Q: What surface does the binder cover on this target, a DUF29 domain-containing protein from Cyanophyceae?

A: A mostly helical one, mixing hydrophobic, polar and charged side chains. The structures and binding changes described here are all computed, not measured.

Q: Here is the target: MQSLKKVNLKDLYNEDYLAWYEVTLEQIKRKNITDLDLDSLKEVLENLVRDIKRSGESYLKQIIIHLLLIEYWDSEKINHRHWAAEITNFRDELETDMTNNLRKHLEKERENIYKKSVKYVLIKTGLNKKIFPNQCPYTLVQLLDDNWFPHNIDLTKFYP

And the starting minibinder: MRPLTFAEYVAEFLEQRRRGGDDEDDDEFFREFLGAERAYIREQLREFRPLLREIFREFFGIDID

Backbone model:
Amino acid sequence: MQSLKKVNLKDLYNEDYLAWYEVTLEQIKRKNITDLDLDSLKEVLENLVRDIKRSGESYLKQIIIHLLLIEYWDSEKINHRHWAAEITNFRDELETDMTNNLRKHLEKERENIYKKSVKYVLIKTGLNKKIFPNQCPYTLVQLLDDNWFPHNIDLTKFYP
Amino acid sequence: MRPLTFAEYVAEFLEQRRRGGDDEDDDEFFREFLGAERAYIREQLREFRPLLREIFREFFGIDID
Repeated sequence: MQSLKKVNLKDLYNEDYLAWYEVTLEQIKRKNITDLDLDSLKEVLENLVRDIKRSGESYLKQIIIHLLLIEYWDSEKINHRHWAAEITNFRDELETDMTNNLRKHLEKERENIYKKSVKYVLIKTGLNKKIFPNQCPYTLVQLLDDNWFPHNIDLTKFYP
Repeated sequence: MRPLTFAEYVAEFLEQRRRGGDDEDDDEFFREFLGAERAYIREQLREFRPLLREIFREFFGIDID
């Protein structure tokens, strides 16, 4: 039973998050486990983890999309330098926040992210679905390697 | 009021971009969107960090930054 006349901490979490946060922090500092709002703490942690994973997936998807454009959309070779620059940027951003747990998650999701990437590329380009491999042709190591690009790019032109 | 969810943060970002009259290509949109997403996540981690620090110290005996 909570204190008399007091709002339940779960209700406080939804009504006044700053107040909930300050009460929760004080409970932890005082080692007051009995009154700790574990359900709301769990929700905050789950949301953070979900957001981190979604962000990583979105970056990997952009890397895959641009690699597919470079490798399979040959009629647009004038754009290959632009797409290589985008890949470099997304790789740098993803590496900044990379952890062992995120890497494991991205490996687990790599094929699903590839399938979504192909859907986007098909809509963007109008290319025939049959030219794209059924499974992701890129390993996670290749996807995250700043120095790796498909064979149809001359890397010497990016690093004079 | 509780902190914005990711979906609410995204809605505010899209509203600001719409007001700016931006019609740039897909690549610039995704750079801005993903950058805003990362900034949102970093802010959430920074705000929650004192709670995480006390939890690890109290229950696991570990100091974290």

Is the predicted effect of the binder edit I41A to increase binding, decrease it or leave it unchanged?

A: To increase it greatly. The starting design has no reliable placement, whereas the mutant docks with Ala41 against the target's Asp51. The smaller side chain probably lets the binder's second helix sit closer. This becomes the parent sequence, the best so far, on which edits build.

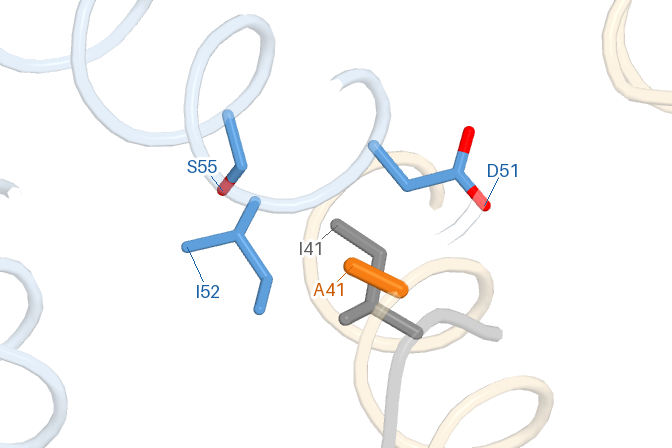
I41A, old side chain gray and new one orange, with the target's Asp51, Ile52 and Ser55 in blue. Each close-up shows one of several predicted models, with close polar atoms joined by dashes; only those that persist from model to model count as bonds in the text.

Q: Could L34R cost the binder some grip?

A: Yes, the predicted grip loosens sharply, with no dependable pose. Leu34 nestles against the target's Ser58, Tyr59, Gln62 and Phe90, and its backbone hydrogen-bonds to Tyr59. A long, charged arginine presumably suits this partly aromatic patch poorly.

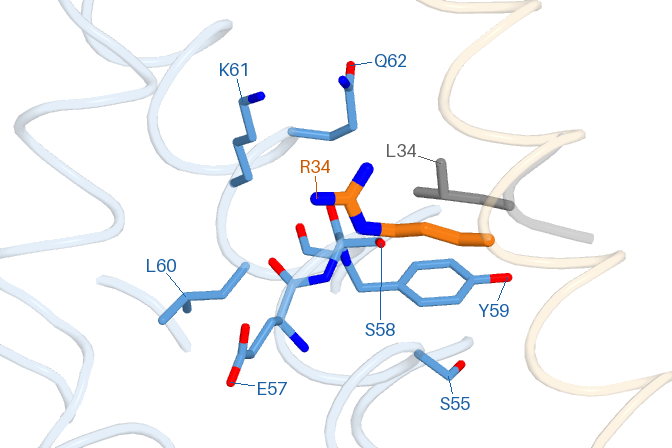
L34R overlaid on the parent pose, near the target's Ser58, Tyr59 and Gln62.

Q: If the R38F mutant were made, would it lose grip?

A: Yes, a great deal in the model, which cannot place it confidently. Arg38 lies against the target's Tyr59, Glu93 and Thr96, hydrogen-bonds to Glu93's backbone and forms a salt bridge with Asp97. Phenylalanine can make neither polar link, which likely explains the loss.

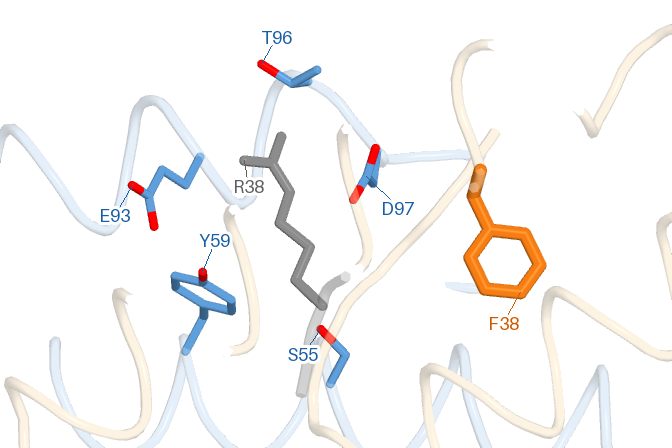
R38F overlaid on the parent pose, near the target's Tyr59, Glu93 and Asp97.

Q: Does Y40H make this a better binder?

A: No, a far worse one by prediction, lacking a settled pose. Tyr40 rests on the target's Asp51, and histidine's smaller ring may cover that spot less well.

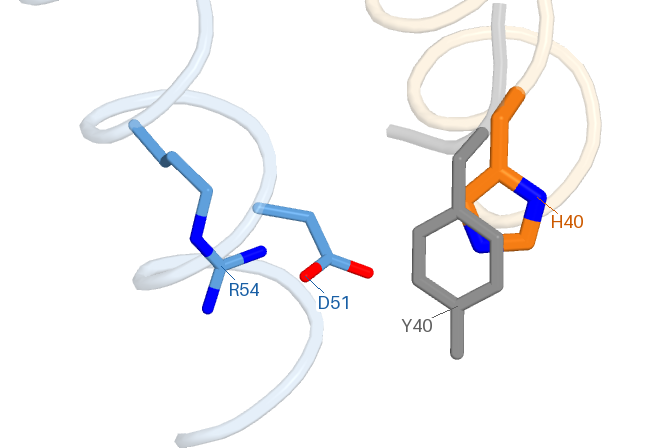
Y40H beside the target's Asp51 and Arg54.

Q: How would you rate E47F for binding?

A: Beneficial, the predictions suggest. Phe47 keeps Glu47's backbone hydrogen bond to the target's Tyr21 and adds packing on Leu18 and Tyr21, plausible partners for an aromatic ring. The binder's Leu45, Leu52 and Ile55 also gain hydrophobic contacts. E47F joins the parent sequence.

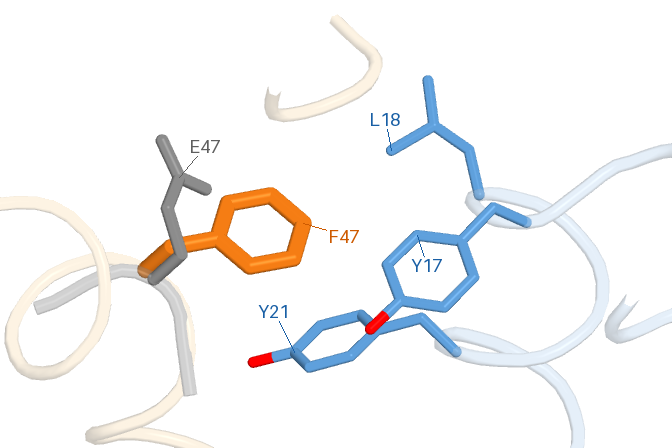
E47F with the target's Tyr17, Leu18 and Tyr21.

Q: Does the L34E mutant hold on more tightly?

A: Seemingly not; its predicted grip is far looser and its placement uncertain. Like arginine, glutamate puts a charge where leucine meets the target's Tyr59 and Phe90, so this site appears to prefer a nonpolar group.

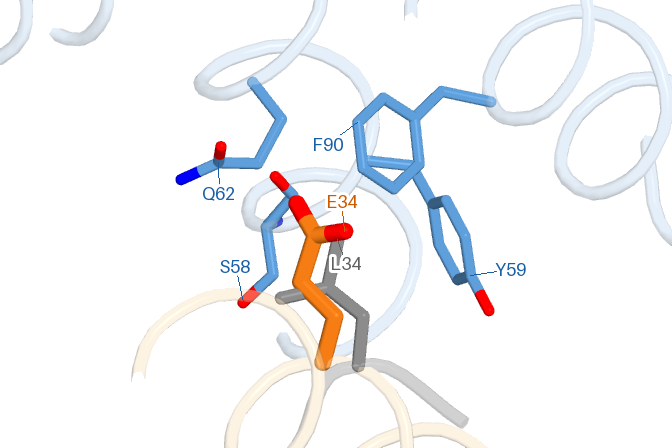
L34E overlaid on the parent pose, near the target's Ser58, Tyr59, Gln62 and Phe90.

Q: Does L45I raise binding, lower it or leave it unchanged?

A: Predicted binding is about unchanged. Both isomers touch the target's Ile52, so the branching seems to matter little. The parent sequence keeps leucine.

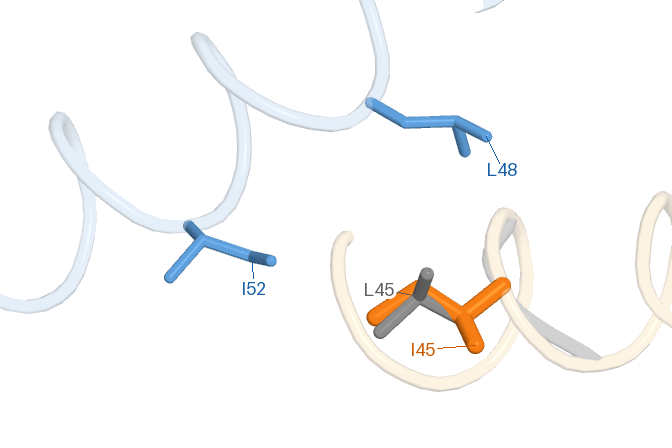
L45I facing the target's Leu48 and Ile52.

Q: Could M1Q+L34V+E54A weaken the grip?

A: No, the modelled grip tightens, and all three edits carry forward. Gln1, like methionine, only grazes the target's Leu18. Val34 stays nonpolar and retains the target's Ser58 and Tyr59, but gives up Gln62, Phe90 and the backbone bond. Ala54 touches the target's Ile28 instead of Leu25 and Lys29.

Elsewhere, the binder's Leu51 and Glu58 gain packing, while its Asp27 loses hydrogen bonds to the target's His66 and His82 but escapes the like charge of Glu86. No single edit can take the credit.

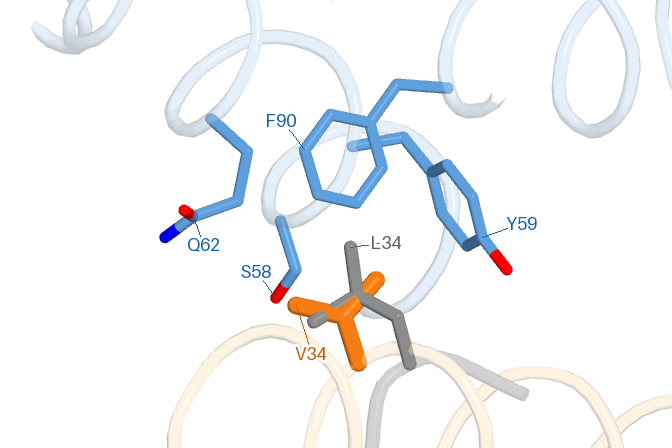
L34V with the target's Ser58, Tyr59, Gln62 and Phe90.

Q: Would an E37N mutant lose grip?

A: Yes, its grip is expected to loosen. Glu37 hydrogen-bonds to the target's Ser58, whereas Asn37 merely brushes Arg54, Ser55 and Ser58. Asparagine is probably too short to keep the bond.

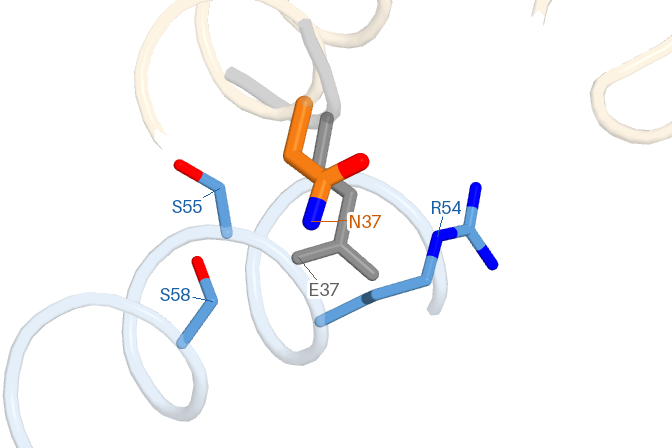
E37N near the target's Arg54, Ser55 and Ser58.

Q: Does E24D improve the binder?

A: No, it is predicted to be much the same, and is not kept. Neither acid at this loop position makes lasting target contact. The binder's Ile55 slips off the target's Leu41 at no evident cost.

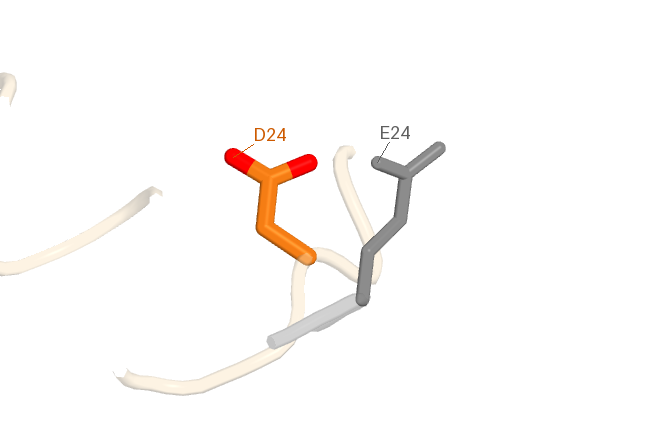
E24D, with no target residue near enough to draw.

Q: How does F6Y+G20R+A39E+F48H rate?

A: Beneficial for predicted binding, and all four enter the parent sequence. Tyr6 rests on the target's Arg54 as phenylalanine does, and positions 20 and 39 make no consistent contact before or after. His48 preserves packing on the target's Tyr21, Val44 and Leu48 while hydrogen-bonding to Tyr17, where phenylalanine only packs.

The binder's Arg38 and Leu51 also gain hydrogen bonds involving backbone, though Leu51 leaves the target's Ile28. Histidine's polar ring may help, but its share cannot be separated out.

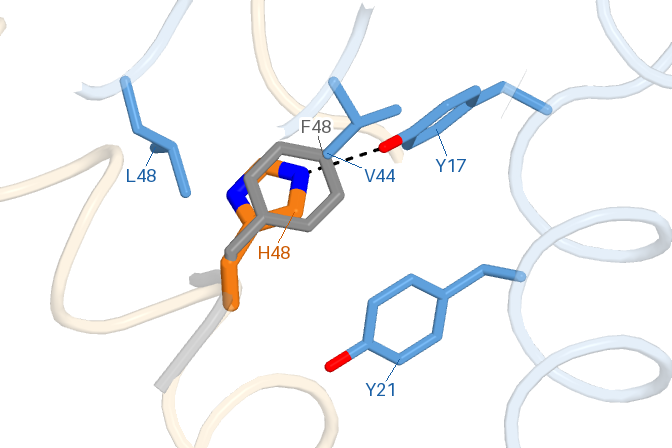
F48H among the target's Tyr17, Tyr21, Val44 and Leu48.

Q: Does E37N+R38L+R42E+L51Y hold the target more tightly?

A: Seemingly not; predicted binding falls steeply and no trustworthy pose remains. E37N is already unfavorable alone. Arg38 and Arg42 both form salt bridges with the target's Asp97, so leucine removes one and glutamate could turn the other into repulsion. Tyrosine may also crowd Leu51's niche among the target's Tyr21, Leu25 and Leu41. The blame cannot be apportioned.

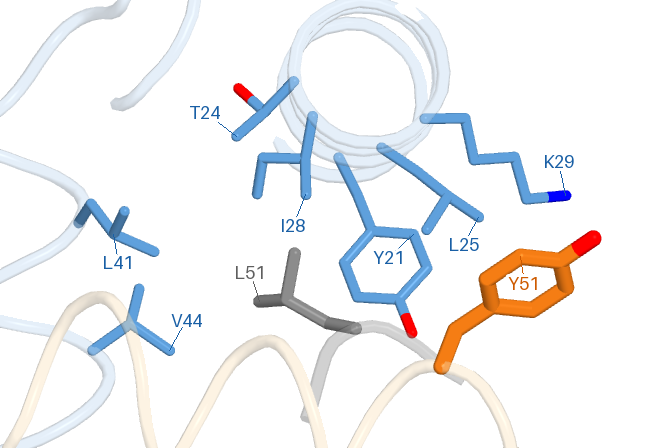
L51Y overlaid on the parent pose, near the target's Tyr21, Leu25 and Leu41.

Q: Is binding increased, decreased or unchanged by H48M+P50V+I55V?

A: Greatly decreased, by prediction. Met48 touches the target's Val44, Leu45 and Leu48 but loses Tyr21 and the Tyr17 hydrogen bond. Val50 packs against the target's Tyr21 and Leu25, which proline only skims, while the shorter Val55 keeps Ile28 but loses Leu41. The binder's Leu45 and Leu51 shed contacts too. Together these losses apparently outweigh the gains.

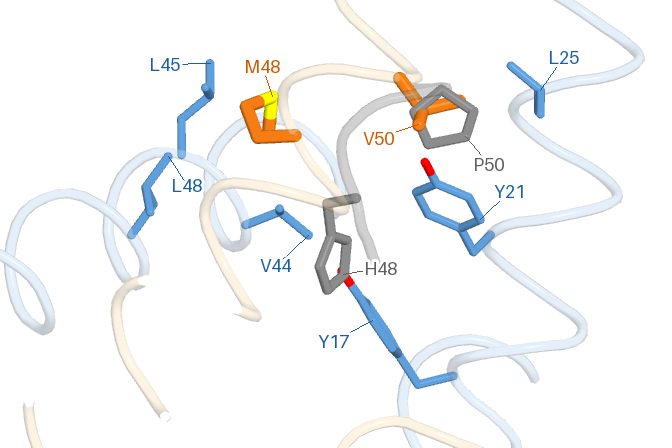
H48M+P50V with the target's Tyr17, Tyr21, Leu25, Val44 and Leu48.

Q: Could Q1M cost any grip?

A: No, the computed grip stays about as before, and glutamine remains. Either residue scarcely reaches the target's Leu18, which suggests that the earlier three-edit gain owes little to M1Q.

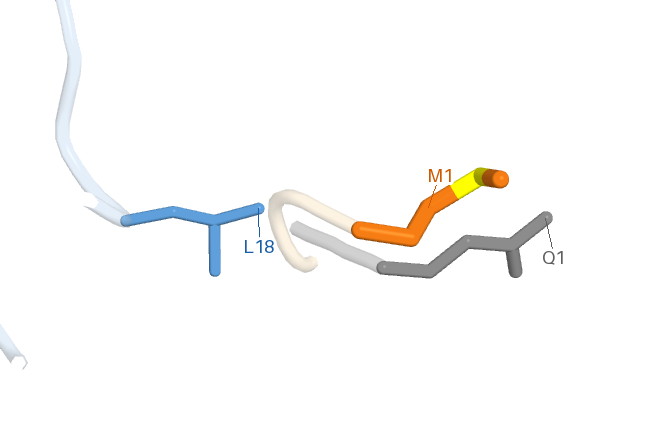
Q1M near the target's Leu18.

Q: If Y6L+D27N+V34M+A41G were made, would it lose grip?

A: Yes, heavily in the prediction, with no convincing placement. In the parent sequence, Tyr6 meets the target's Arg54, Asp27 hydrogen-bonds to Trp83, Val34 contacts Ser58 and Tyr59, and Ala41 sits on Asp51. Glycine may destabilize the helix and methionine may fit poorly, but no cause is isolated.

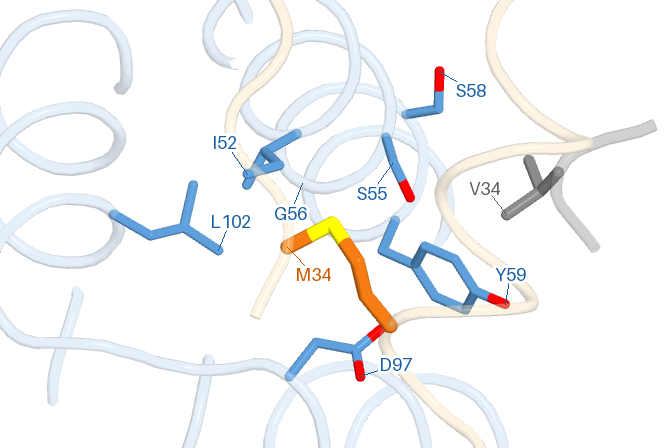
V34M overlaid on the parent pose, near the target's Ser55, Ser58 and Tyr59.

Q: Does D26V+H48W+P50F make a better binder?

A: No, a much worse one is predicted, without an assured pose. Valine cannot supply Asp26's hydrogen bond to the target's Tyr120. Replacing His48 and Pro50 with bulky rings may also overcrowd the area around the target's Tyr17, Tyr21 and Leu25. Any of these could contribute.

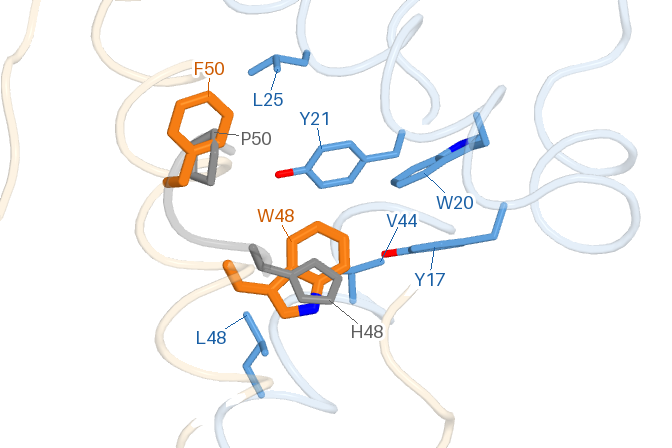
H48W+P50F overlaid on the parent pose, near the target's Tyr17, Tyr21 and Leu25.

Q: Which design is best overall?

A: The one carrying M1Q+F6Y+G20R+L34V+A39E+I41A+E47F+F48H+E54A, with a confident interface and far better predicted binding than the start.

Its sequence: QRPLTYAEYVAEFLEQRRRRGDDEDDDEFFREFVGAEREYAREQLRFHRPLLRAIFREFFGIDID

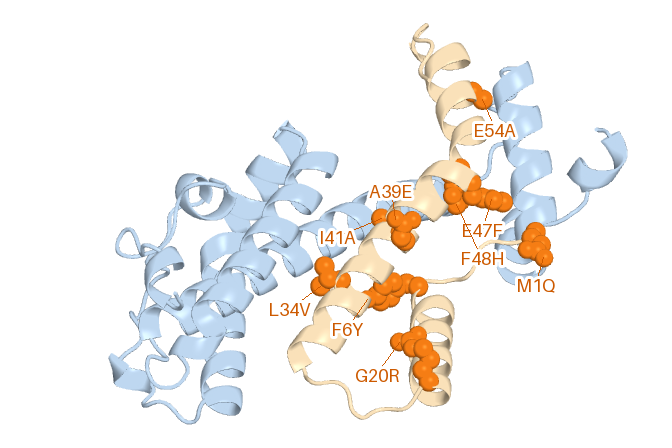
The final complex, target pale blue and binder pale orange, with side chains that differ from the start as orange spheres.

Q: What does this target want from a binder?

A: The predictions favor an interface carried mainly by the second helix, with small Ala41 and aromatic Tyr40 against the target's Asp51, and valine or leucine at 34 against Tyr59. Phe47 suits the target's Leu18 and Tyr21, and the binder's Leu45, Leu51, Leu52, Ile55 and Phe59 extend the hydrophobic contact.

Among polar links, they favor Glu37 reaching the target's Ser58 and Arg38 pairing with Asp97. Less directly supported are Arg42 at that same aspartate, His48 at the target's Tyr17, and Asp26 and Asp27 at its Tyr120 and Trp83.

They disfavor charge at binder position 34, shortening 37 to asparagine, losing Arg38, histidine at 40 and isoleucine at 41. Bulky rings at 48, 50 and 51 together with other edits also fare badly, so they warrant caution.